The target was a response regulator receiver protein from Aureimonas sp. AU4, possibly a single domain of it.

Target sequence: MTTNDVLKNAADSPIAGKRVLIAEDDFYIAADLAYAFEREGAVVVGPLSTLAEGVAAASSGNPLDGAVLDINLFGERTYPLVDMLRERGVPCVLATGYGRSAIPILYQHIPHHQKPFDSQAVIASLFG

The site comprised a helical face bearing F27, Y28, A31, D32, A34, Y35, E38 and R39, a loop from G46 to S49, and E53 on the following helix.

The starting design was a 63-residue minibinder: SALERQIEGYEKARAKFEEKIEELREQAGGNPDPDELAELTREPRERVAYAERKIAELEAELQ

Its first helix ran from the target's E53 to Y28, while its second lay against the target's Y35 and E38. All structures and changes in binding described here were computed predictions, not experimental observations.

The first step, Q6M in helix 1, left predicted binding essentially unchanged. Glutamine had rested on the target's G46, and methionine also reached P47. Elsewhere, one contact formed while others disappeared, including the hydrogen bond from binder E46 to target Y35. Gains and losses may have cancelled, and Q6 stayed.

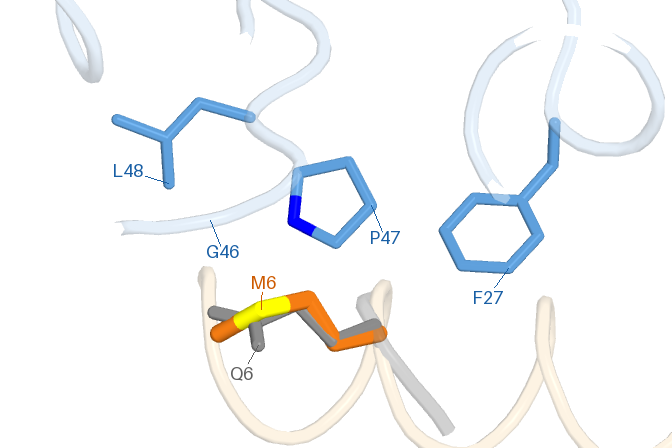
Q6M beside target F27, G46, P47 and L48, with the old side chain gray, the new one orange and target residues blue. In every panel, a dashed line is a polar contact in that particular model; only those that persist from model to model count as bonds in the text.

F17W, farther along helix 1, came out ahead in the prediction. Phenylalanine had leaned on the target's Y28, whereas tryptophan settled against A31, and binder Y50 gained a hydrogen bond to the backbone of target A34. A small alanine leaves room on a helix surface, which the larger indole ring probably filled better. This became the best design so far.

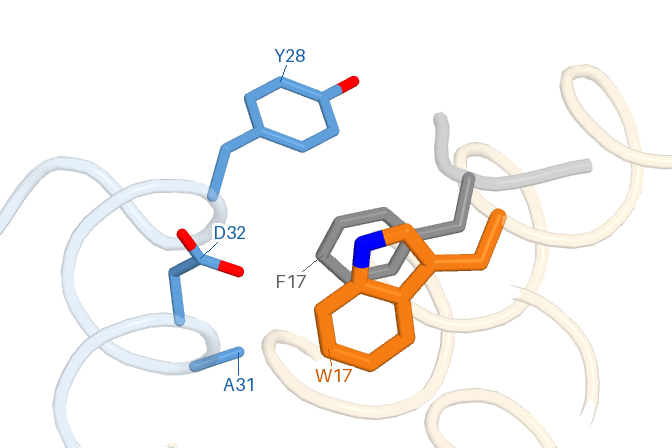
F17W with target Y28, A31 and D32.

At the same position, W17V ranked worse. Valine lost the contact with target A31 and only grazed Y28. Its short, branched side chain apparently could not span the gap, so W17 was kept.

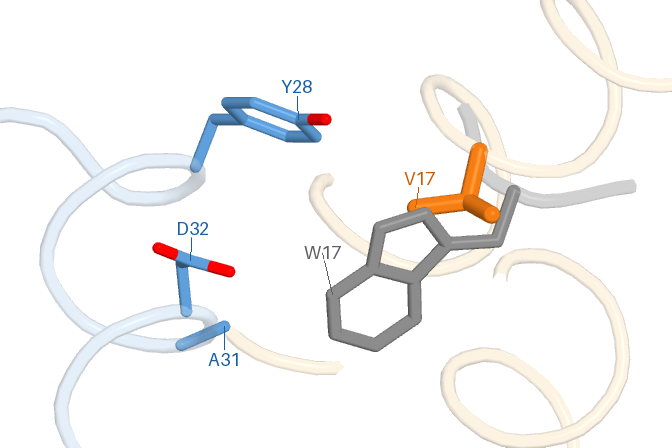
W17V with target Y28, A31 and D32.

With A13G in helix 1, predicted binding was reduced. Alanine had lightly brushed target F27, Y28 and A31, and glycine brushed only Y28. Binder R5 gained a hydrogen bond to target S49, but W17 and Y50 lost their packing against target A31 and A34, respectively. Glycine makes a helix more flexible, which may have unsettled these larger side chains. A13 remained.

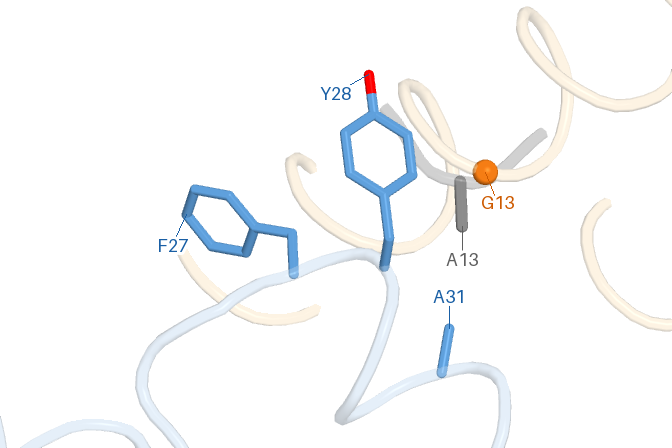
A13G near target F27, Y28 and A31.

The next step paired A2K with Q6H, early in helix 1, and ranked far worse. The original residues had touched target E53 and G46, respectively, but the edited binder could not be placed reliably. No contacts were therefore available to explain the loss or assign it to either edit, and both were dropped.

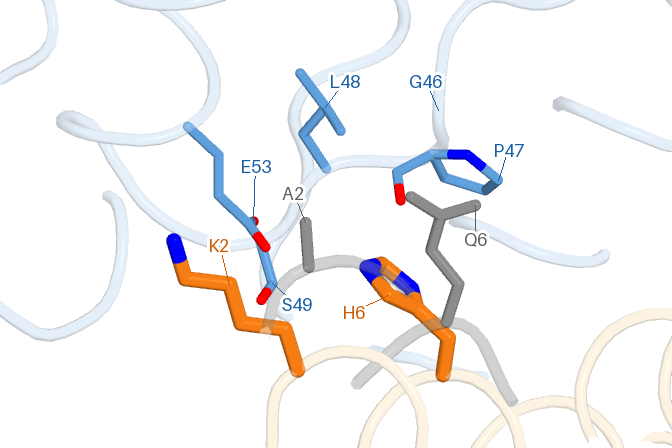
A2K and Q6H with target G46, P47, L48, S49 and E53.

S1N at the binder's tip, together with Y50D in helix 2, came out far behind in the prediction. Position 1 lost only a marginal contact with target E53. Y50, however, had covered target A34, Y35 and E38, hydrogen bonding to the A34 backbone and to E38. Aspartate retained only the packing against Y35 and brought a negative charge near E38, and the binder shifted. Lost packing and repulsion were the likelier causes, although the edits were not separated. Neither was kept.

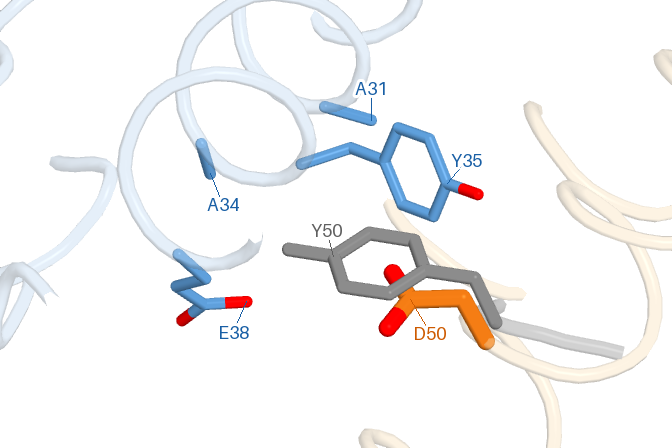
Y50D among target A31, A34, Y35 and E38.

A design carrying R5L and G9S, both in helix 1, was predicted to bind far worse. R5 had formed a salt bridge with target E53, and G9 had just reached target F27. Leucine cannot pair with a charge, and serine might have crowded a close approach, but without a dependable structure these remained conjectures. The pair was discarded.

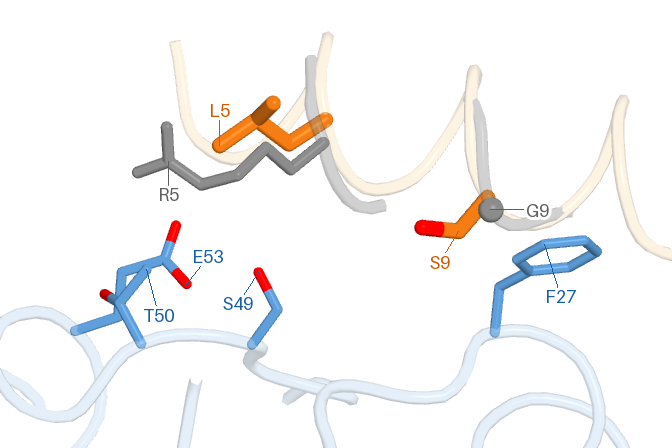
R5L and G9S with target F27, S49, T50 and E53.

Combining K20Q in helix 1 with Y50F in helix 2 improved predicted binding. Lysine had made no lasting contact, whereas glutamine hydrogen bonded to target Y28. Phenylalanine gave up tyrosine's hydrogen bonds but still covered target A34, Y35 and E38, and binder K54 gained packing against E38. This suggested that the ring mattered more than its hydroxyl, though neither edit could be credited alone. Both joined W17 in the best design so far.

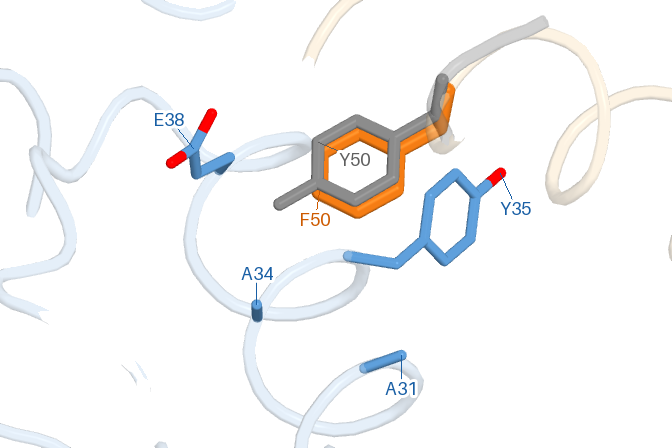
Y50F among target A31, A34, Y35 and E38.

R5L in helix 1 was then paired with R47S in helix 2, and the design ranked far worse. R5 had formed a salt bridge with target E53, while R47 had formed one with target D32 and lain against Y35. The edited binder had no trustworthy placement. Removing charge pairs from two separate parts of the site plausibly left it poorly anchored, and both arginines were retained.

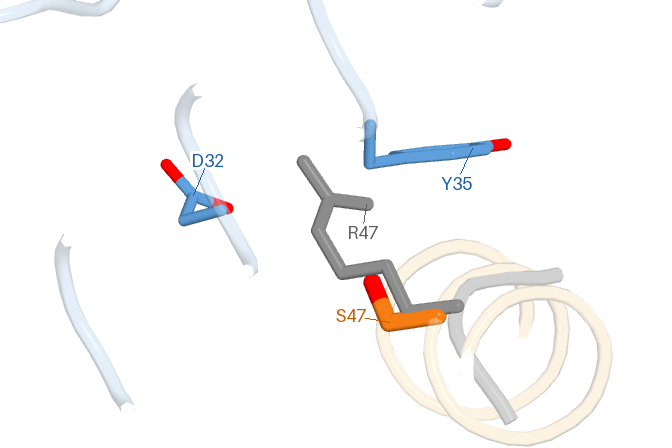
R47S beside target D32 and Y35.

Two helix 1 edits, K12W and W17L, together reduced predicted binding. At position 12, tryptophan kept lysine's contact with target F27 and added Y28. W17 by now spanned target Y28, A31 and D32, of which leucine reached only Y28. As with valine, a smaller residue at 17 seemed to leave space unfilled, though the effect of K12W alone was unknown. Neither edit was carried forward.

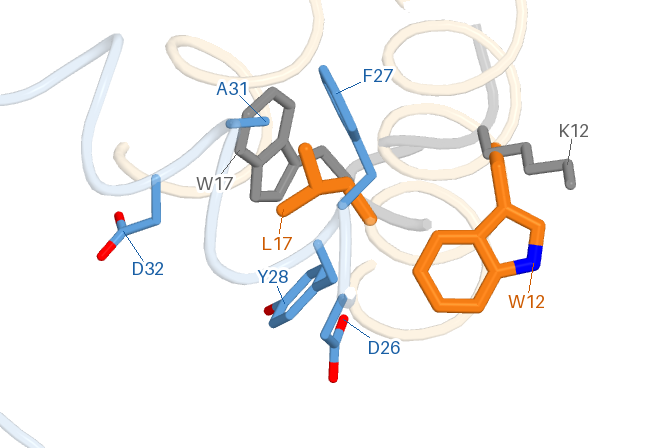
K12W and W17L with target D26, F27, Y28, A31 and D32.

On its own, R5V came out behind in the prediction. The salt bridge to target E53 vanished, and valine found no stable partner. Binder Q6 and Y10 also lost their contacts with target G46 and P47, respectively. This single edit gave the clearest evidence that the arginine helped hold this end of helix 1 against the target, and R5 stayed.

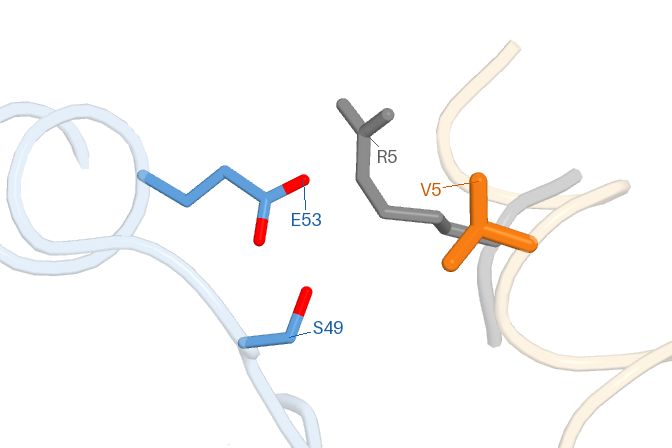
R5V near target S49 and E53.

Y10F, in helix 1, ranked about level with the best design so far. Both rings lay against target A31 and P47, and phenylalanine also touched A34. The hydroxyl appeared dispensable on this nonpolar patch, but the added contact brought no clear advantage, so Y10 remained.

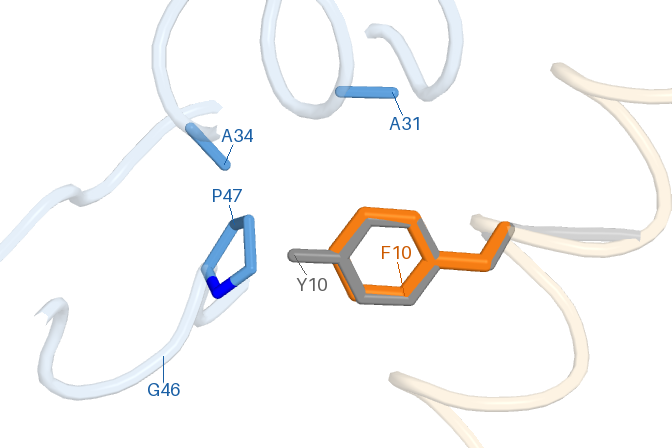
Y10F with target A31, A34, G46 and P47.

After F50T in helix 2, the design was predicted to bind far worse. Threonine kept the contact with target Y35 but lost A34 and E38. Aspartate had shown the same shrunken footprint, and this time there was no added charge or second edit. The broad reach of an aromatic ring was thus probably what the position needed, and F50 was kept.

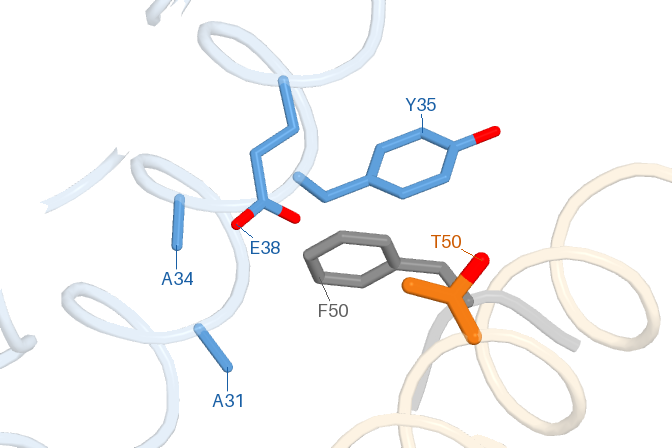
F50T among target A31, A34, Y35 and E38.

A2K in helix 1 with K54F in helix 2 ranked far worse. A2 had only skimmed target E53, while K54 had lain against target E38 and formed a salt bridge with it. No reliable bound arrangement emerged. Losing that bridge could have been costly, but A2K had also appeared in an earlier large loss, so the cause stayed open. Both edits were set aside.

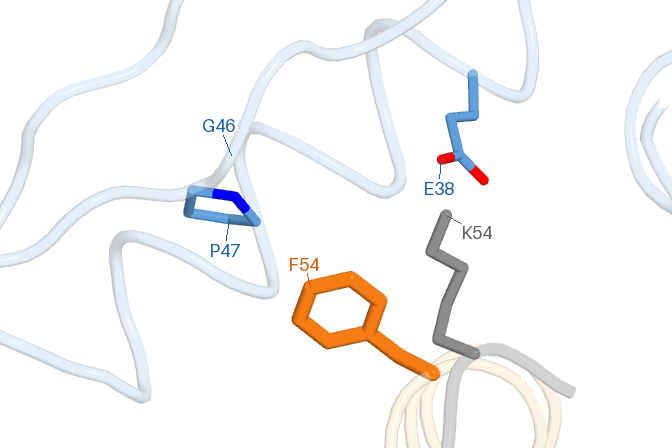
K54F near target E38, G46 and P47.

Y10M and Q20R, made together in helix 1, reduced predicted binding. Methionine preserved tyrosine's contacts with target A31 and P47, but arginine lost glutamine's hydrogen bond to target Y28 and found no steady replacement. Packing of binder W17 against target D32, and of binder K54 against target E38, also disappeared. Arginine, like lysine before it, may have suited position 20 poorly, although Y10M could have contributed. Neither was adopted.

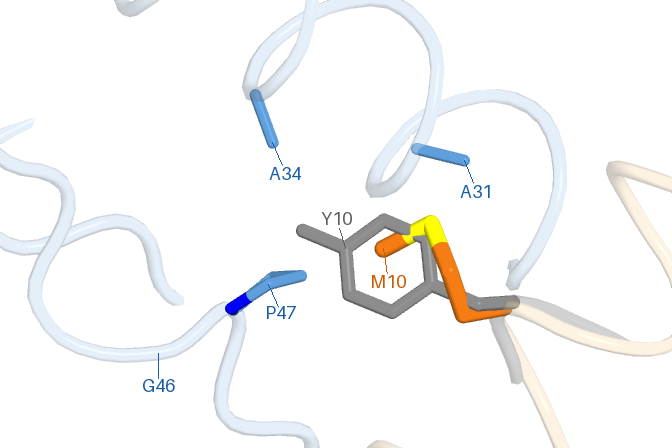
Y10M with target A31, A34, G46 and P47.

With Q6L in helix 1, predicted binding was about the same. Leucine exchanged glutamine's contact with target G46 for F27 and P47, while binder Y10 gained a contact with F27 and binder K12 lost one. As with methionine, a more hydrophobic residue here seemed merely to redistribute the packing, and Q6 stayed.

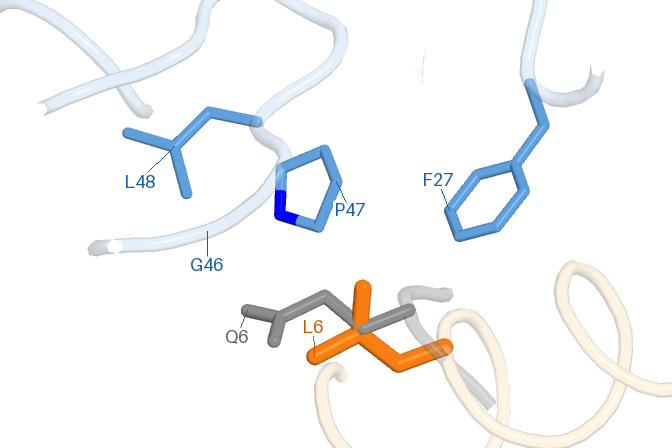
Q6L beside target F27, G46, P47 and L48.

The best design overall carried F17W, K20Q and Y50F. It ranked far better than the starting design, and its interface was predicted with confidence.

Final sequence: SALERQIEGYEKARAKWEEQIEELREQAGGNPDPDELAELTREPRERVAFAERKIAELEAELQ

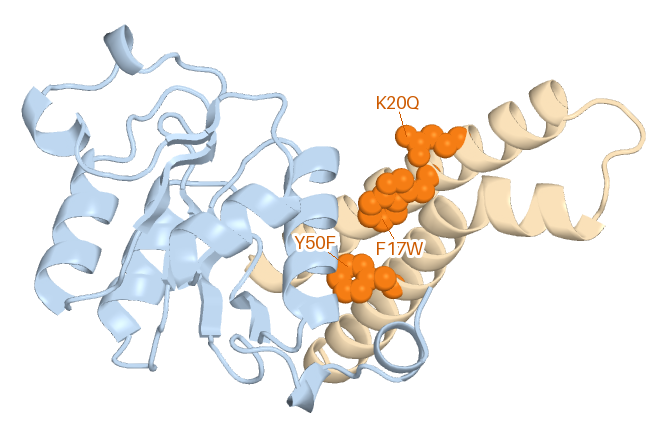
The final complex, with the target pale blue, the binder pale orange and the side chains changed by F17W, K20Q and Y50F as orange spheres.

For this target, the predictions favored large aromatic side chains against the helical face: tryptophan at binder position 17 over target Y28, A31 and D32, and a ring at position 50 over target A34, Y35 and E38. Around these, they favored positive residues facing the target's acids, with binder R5, R47 and K54 meeting target E53, D32 and E38, respectively, although only R5 was tested alone. Glutamine at binder position 20, hydrogen bonded to target Y28, was favored in combination with F50. Position 10 accepted tyrosine or phenylalanine, and position 6 accepted glutamine, methionine or leucine. The predictions argued against smaller side chains at 17 or 50, glycine at 13, removal of the salt bridges and, less certainly, a negative charge beside the target's E38.